# Editing a nanobody against a Streptomyces DUF2267 protein

The target was a DUF2267 domain-containing protein from Streptomyces.

Target sequence: MDVSLDTFLTEVTERAGYDRPQQGARAVRNVLEVLGAHLVGDDRTDLAAVLPEGCGQLLTASEPASEPLTPASFVEAVADRSDEDLAEARREIDAVLPALAAVADDALLRRLLTQLPPGHAGLFGCTDPG

Starting nanobody, numbered sequentially along its chain: QLQLVESGGGLVQPGGSLRLSCEASGSTFSSYNMAWYRQAPGKQRELVAWIRSEGHTKYADSVKGRFTISRDNAKNTVYLQMNSLRPEDTAIYYCAAIPSFADEDDDHWGKGTPVTVSS

Modelled complex:
């Protein structure tokens, strides 16, 4: 069943403990734009297709990055994009990626984790295949 | 252009109840998150409660269990039912409309409705 934008944003807001609705929307934007720049091909397109209205466009809004994203550089990239400290960037990632994992089926999620360097599975709230 | 008009404020004794209303005009109400804020004299404006277009709600800790936010999308109206009122609830209450996925600068505000809880 497709997840509505309101449901997705609510999940992010709940996971992050945000008090204002704008905080959840910012978290989604910041995290998906960084993630999308580091995904390529059908995995990015398939993920965009399962996300709620408006969220898929965030994955394709940035030019693809030339270098793989490590878990540490993911946090740094989100902090740089949002002009926020590393703790808030981590808070955004810890809210958005598990919510994203909940809307992706298992096969898609495995493909995404294969594209990313090891260590990202924990950020999605799942076990790294190796 | 969205316009917001609050009503229902007034003077009430501690322990009493009030129901605030906020009617929206000029735009698609159902695409907005609706919120109530309040500002007491000498204090910063604070978020009281908000409700997403599909009905999910969230409350400030200070009002949880006493206040209820609700909306009627057919009437373009959001409500704040305030029970067990206390003197510290005294404030001007503002209605706000917040687009679900827009930048923070797109918020729309009403002019406010005063609530006084006198001991």
């Amino acid at each position: 069943m497709d997840v509505s934008l309101d449901t997705f944003l609510t999940e992010v807001t709940e996971r992050a403990g945000y008090d204002r609705p704008q905080q959840g929307a910012r978290a989604v934007r910041n995290v998906l734009e960084v993630l999308g720049a580091h995904l390529v091909g059908d995995d990015r397109t398939d993920l965009a297709a399962v996300l709620p209205e408006g969220c898929g466009q965030l994955l394709t809004a940035s030019e693809p990055a030339s270098e793989p994203l490590t878990p540490a550089s993911f946090v740094e990239a989100v902090a740089d994009r949002s002009d926020e400290d590393l703790a808030e960037a981590r808070r955004e990632i810890d809210a958005v990626l598990p919510a994203l994992a909940a809307v992706a089926d298992d096969a898609l999620l495995r493909r995404l984790l294969t594209q990313l360097p090891p260590g990202h599975a924990g950020l999605f709230g799942c076990t790294d295949p190796g | 252009q969205l316009q917001l008009v609050e009503s229902g404020g007034g003077l009430v004794q501690p322990g009493g109840s009030l129901r605030l209303s906020c009617e929206a005009s000029g735009s698609t109400f159902s695409s907005y998150n609706m919120a109530w804020y309040r500002q007491a004299p000498g204090k910063q404006r604070e978020l009281v409660a908000w409700i997403r277009s599909e009905g999910h709600t969230k409350y400030a800790d200070s009002v949880k269990g006493r206040f209820t936010i609700s909306r009627d999308n057919a009437k373009n109206t959001v409500y704040l039912q305030m029970n067990s009122l206390r003197p510290e609830d005294t404030a001007i209450y503002y209605c706000a409309a917040i687009p679900s996925f827009a930048d923070e600068d797109d918020d729309h505000w009403g002019k406010g409705t005063p609530v006084t809880v006198s001991s």

Every structure and every effect of an edit described here was predicted by computer, not measured.

## Ile98 to Leu and Phe101 to Tyr

The first variant changed Ile98 to Leu and Phe101 to Tyr in the binder's CDR3 loop, and computed binding went down sharply. Ile98 had rested against the target's Pro21 and Gln22, while Phe101 sat in a largely hydrophobic target patch including Leu5, Leu9, Val28 and Leu58. The variant could not be placed reliably. Burying tyrosine's hydroxyl may have been costly, but neither edit was tested alone.

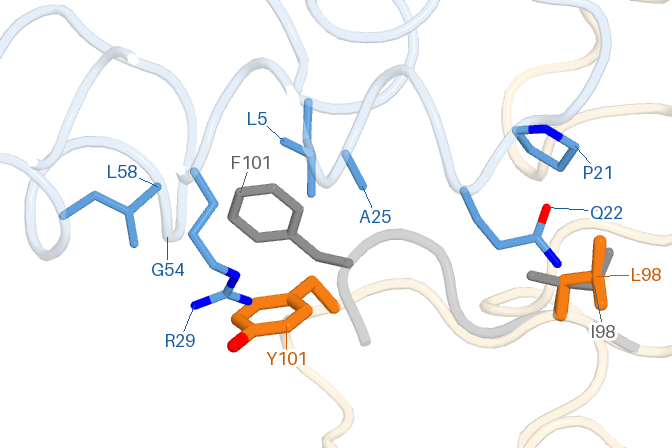
Phe101 to Tyr and Ile98 to Leu, overlaid on the earlier pose, with old side chains gray, new ones orange and target residues, including Leu5, Pro21 and Gln22, blue. The close-ups each come from a single predicted structure, whose polar contacts are dashed; the text counts only contacts that most of the models share.

## Phe101 to Leu

Computed binding went up when the binder's Phe101 became Leu. The smaller side chain still met the target's Leu5, Val28, Gly54 and Cys55. The backbones of binder residues 101 and 102 now hydrogen-bonded to target Arg29, which also gained a salt bridge with binder Asp103. Elsewhere, binder Tyr37 gained a hydrogen bond to target Gln22, and binder Trp50 lost contact with target Thr13. Leucine may have let the loop settle closer, and this variant became the incumbent, the base for further edits.

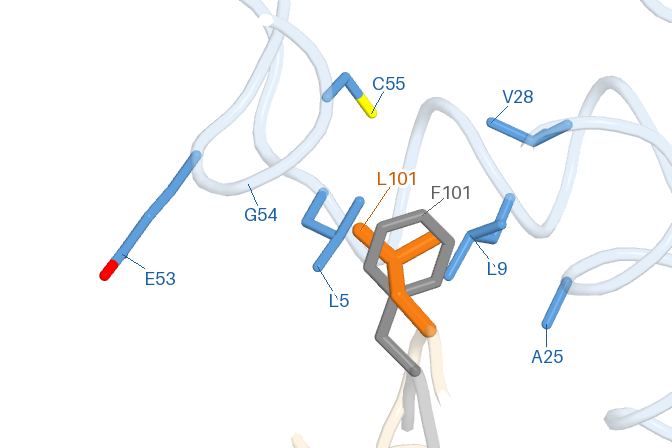
Phe101 to Leu beside target Leu5, Val28, Gly54 and Cys55.

## Arg52 to Leu

Changing Arg52 to Leu in the binder's CDR2 sent computed binding far down. Arginine had lain along a target helix, touching Asp6 and Leu9 and hydrogen-bonding to Thr10 and Thr13. Leucine's side chain cannot form those bonds, which may be why no dependable binding arrangement emerged.

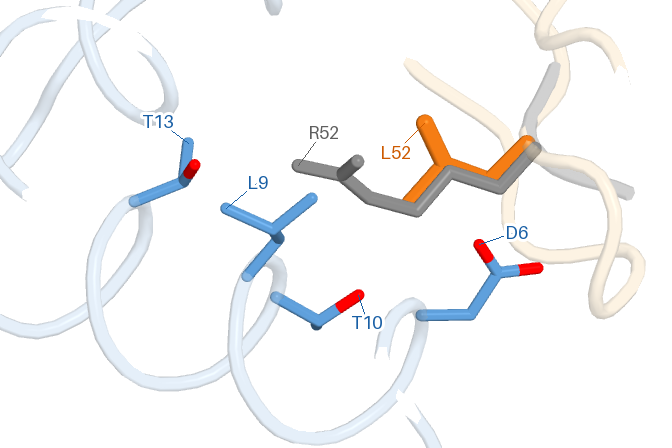
Arg52 to Leu, overlaid on the earlier pose, near target Asp6, Leu9, Thr10 and Thr13.

## Arg52 to Thr and Ala102 to Gly

With Arg52 to Thr in CDR2 and Ala102 to Gly in CDR3, computed binding went down. Threonine reached only the target's Asp6, hydrogen-bonding there, and binder Trp50 lost its bond to the backbone of target Asp19. Gly102 kept alanine's backbone bond to target Arg29, so the contacts cast suspicion on position 52 without isolating it.

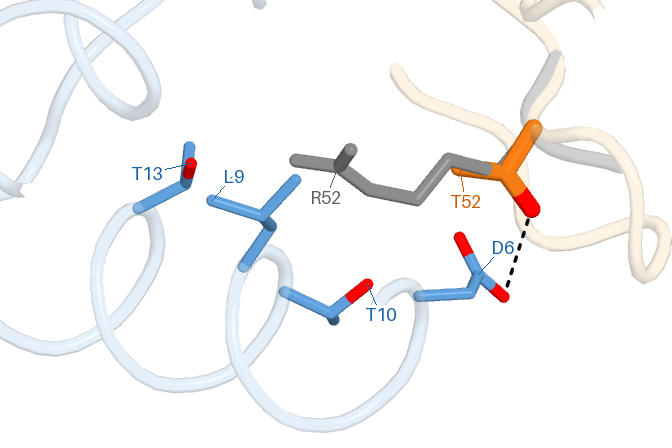
Arg52 to Thr beside target Asp6, Leu9, Thr10 and Thr13.

## Leu101 to Arg

The binder edit Leu101 to Arg drove computed binding steeply down. Leucine had nestled against the target's Leu5, Val28, Gly54 and Cys55, whereas the arginine variant's placement was uncertain. A charged group was probably a poor match for such a nonpolar patch.

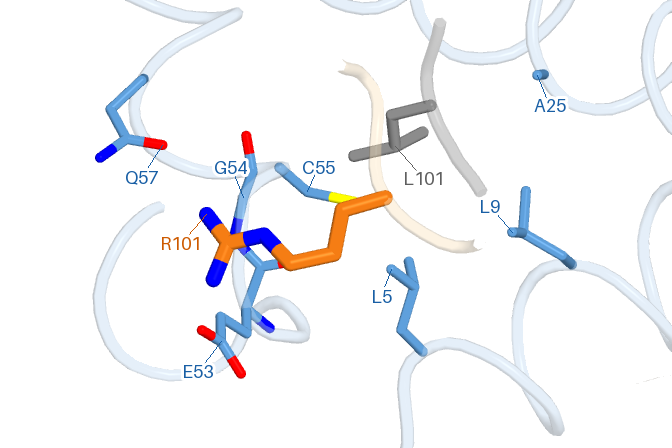
Leu101 to Arg, overlaid on the earlier pose, near target Leu5, Leu9, Gly54 and Cys55.

## Arg52 to Thr and Ser100 to Thr

Pairing Arg52 to Thr with Ser100 to Thr in the binder brought computed binding down a long way. Ser100, in CDR3, had only grazed the target's Leu5, Leu9 and Ala25, while Arg52 had bonded to target Thr10 and Thr13. No trustworthy complex was predicted, and the two edits' effects could not be separated.

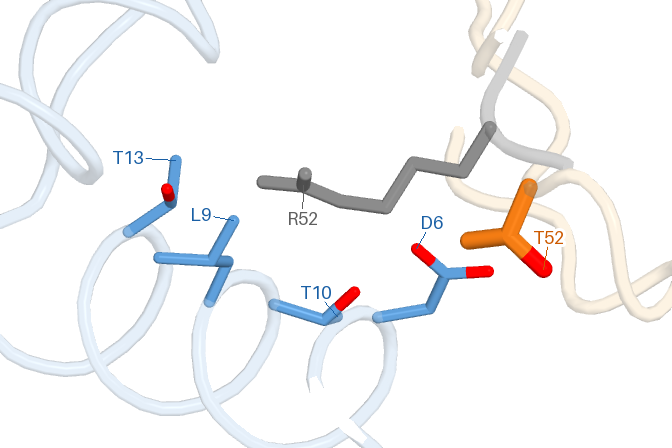
Arg52 to Thr with target Asp6, Leu9, Thr10 and Thr13.

## His56 to Lys

Computed binding went down heavily with His56 to Lys in the binder's CDR2. Histidine had leaned on the target's Thr10, and the lysine variant had no clear docking position. A compact ring may suit that spot better than a flexible, charged chain, though this contact hardly explains so large a drop.

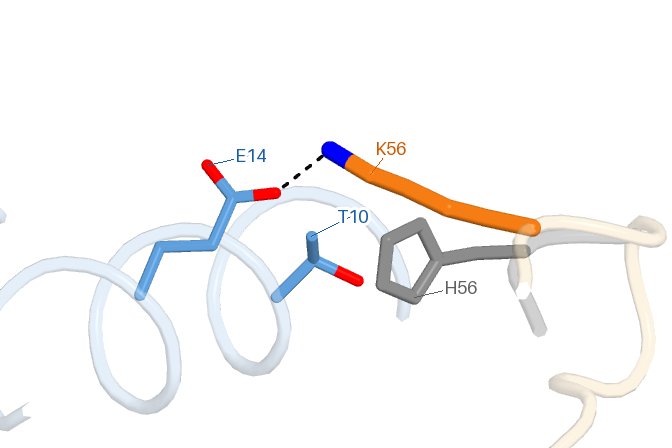
His56 to Lys near target Thr10 and Glu14.

## Ser53 to Gly and Asp107 to Thr

Ser53 to Gly in CDR2 and Asp107 to Thr in CDR3 together moved computed binding up. Both binder positions kept their hydrogen bonds, 53 through its backbone to target Asp6, and 107 to target Gln22. Binder Asn33 gained contact with target Pro21, while binder Tyr37 lost its bond to Gln22. These shifts neither clearly explain the gain nor assign it to one edit. Both edits entered the new incumbent.

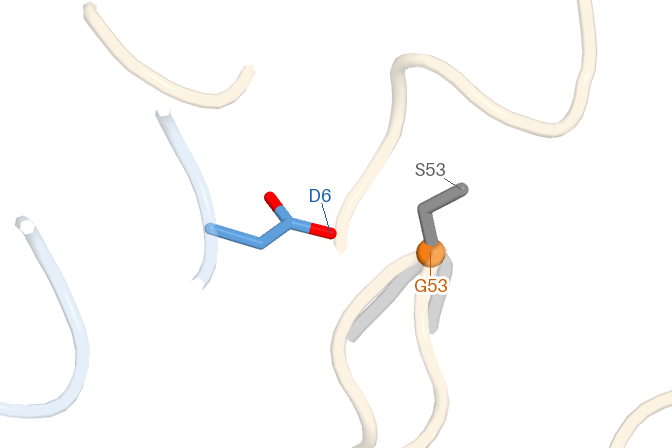
Ser53 to Gly beside target Asp6.

## Arg52 to Thr

On its own, the binder's Arg52 to Thr took computed binding far down. In the incumbent, arginine hydrogen-bonded to the backbone of target Leu9 as well as to Thr10 and Thr13. Threonine was probably too short to span that stretch of helix, and the variant could not be positioned with confidence.

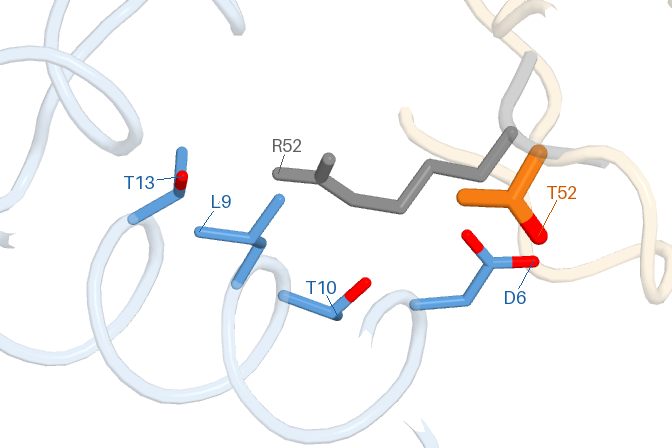
Arg52 to Thr alongside target Asp6, Leu9, Thr10 and Thr13.

## Arg52 to Lys

When the binder's Arg52 became Lys, computed binding went down sharply. The prediction gave no reliable arrangement to inspect. Lysine kept the positive charge and much of the length, suggesting that the bonds to target Leu9, Thr10 and Thr13 depended on arginine's flat guanidinium group, which can donate hydrogen bonds across a broad front.

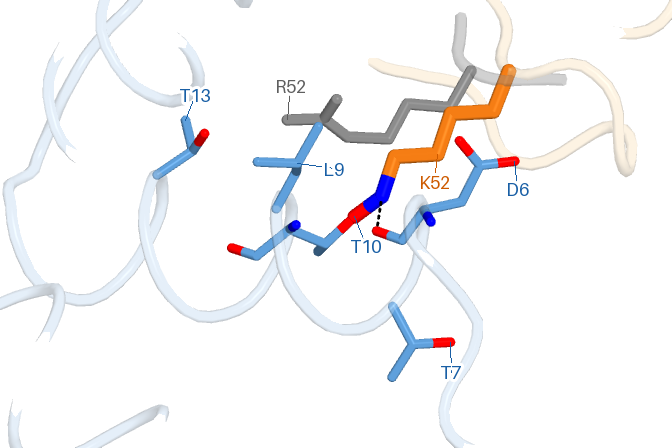
Arg52 to Lys near target Asp6, Thr7, Leu9, Thr10 and Thr13.

## Glu104 to Arg

Glu104 to Arg, a charge reversal in the binder's CDR3, left computed binding about level. Glutamate had formed a salt bridge with target Arg20 and touched target Gln22, while arginine found no consistent partner. The binder also lost Asp103's salt bridge to target Arg29 and Thr107's bond to Gln22. These polar contacts apparently contributed little overall. The incumbent kept Glu104.

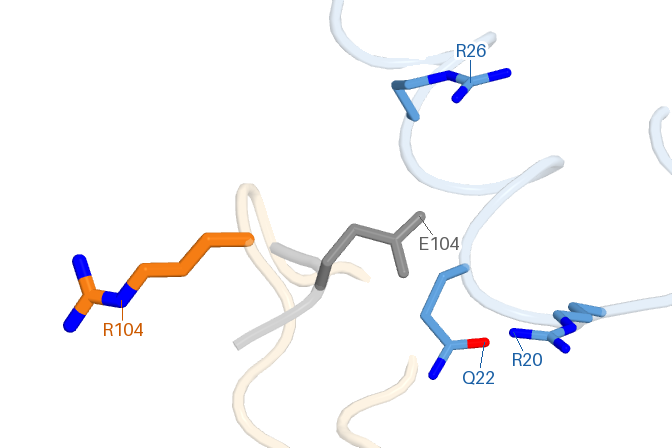
Glu104 to Arg with target Arg20, Gln22 and Arg26.

## Leu101 to Val

Computed binding went far down after the binder edit Leu101 to Val. In the incumbent, leucine touched the target's Leu5, Ala25 and Gly54, with its backbone bonded to Arg29. The valine variant had no convincing placement. Valine is also hydrophobic, but it is shorter and branches next to the backbone, so it may have lacked reach or distorted the loop.

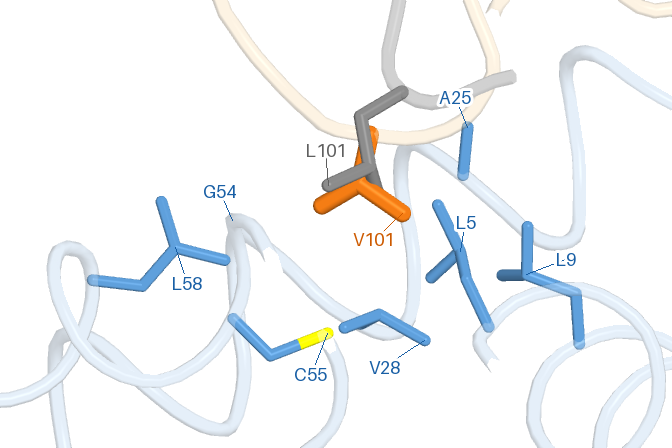
Leu101 to Val amid target Leu5, Leu9, Ala25, Val28 and Gly54.

## Ala102 to Gly

With Ala102 to Gly alone in the binder's CDR3, computed binding went up. The backbone bond to target Arg29 persisted, and the contacts did not explain the gain, although glycine's flexibility may have eased the loop's shape. The result also pointed to Arg52 to Thr as the liability in their earlier pairing. This variant became the incumbent.

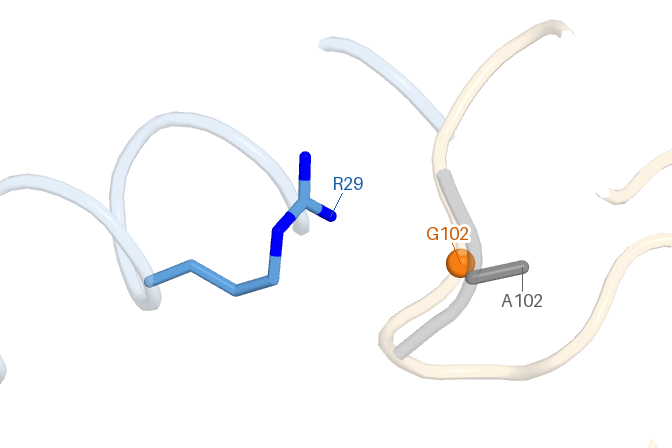
Ala102 to Gly beside target Arg29.

## Ile98 to Asn

Changing the binder's Ile98 to Asn made little difference to computed binding. Isoleucine had touched target Pro21 and Gln22, and asparagine kept only Gln22. Binder Leu101 gained contact with target Ala25, while binder Thr107 lost its bond to Gln22. A hydrophobic side chain therefore seemed optional here, but the incumbent retained Ile98.

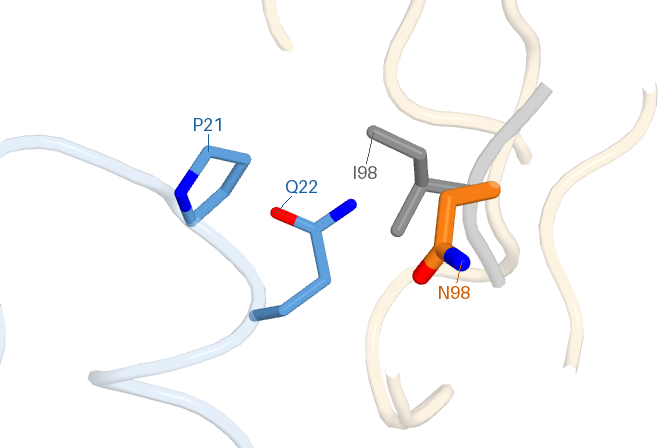
Ile98 to Asn near target Pro21 and Gln22.

## Asp103 to Asn

Computed binding held roughly steady with Asp103 to Asn in the binder's CDR3. Both residues merely brushed the target's Gln22 and Arg29, so removing the charge probably had little to disrupt. The edit was not carried forward.

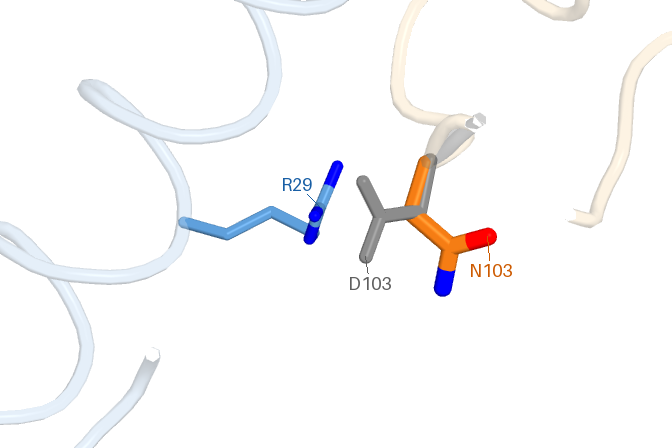
Asp103 to Asn beside target Arg29.

## What this target wants from a binder

The best design combined Ser53 to Gly, Phe101 to Leu, Ala102 to Gly and Asp107 to Thr. Its computed binding went far up from the start, and its interface was predicted with moderate confidence.

Final nanobody: QLQLVESGGGLVQPGGSLRLSCEASGSTFSSYNMAWYRQAPGKQRELVAWIRGEGHTKYADSVKGRFTISRDNAKNTVYLQMNSLRPEDTAIYYCAAIPSLGDEDDTHWGKGTPVTVSS

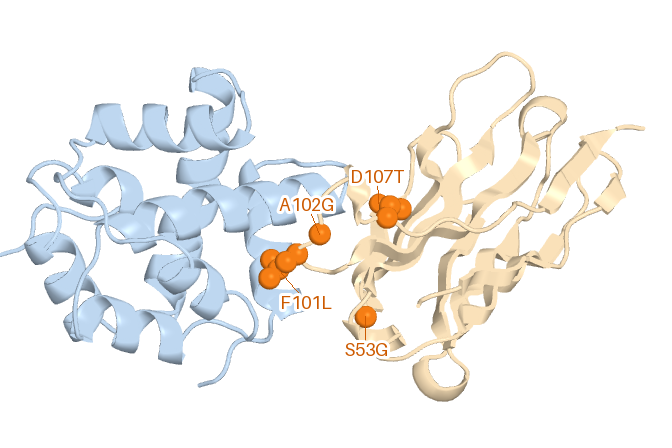
The final complex, with the target pale blue, the binder pale orange and side chains that differ from the start as orange spheres.

The predictions favor two anchors on the binder. One is arginine at 52, hydrogen-bonding along the target helix at Leu9, Thr10 and Thr13. The other is a hydrophobic side chain at 101 that reaches the patch around target Leu5, Leu9 and Gly54, with leucine preferred over phenylalanine. Around these, they favor histidine over lysine at binder position 56, glycine at 102 with the loop's backbone bonded to target Arg29, and Gly53 and Thr107 as a pair.

Binder positions 98, 103 and 104 looked more forgiving, each accepting a change in polarity or charge. The predictions argue against putting leucine, threonine or even lysine at 52, and against either the shorter valine or a charged arginine at 101.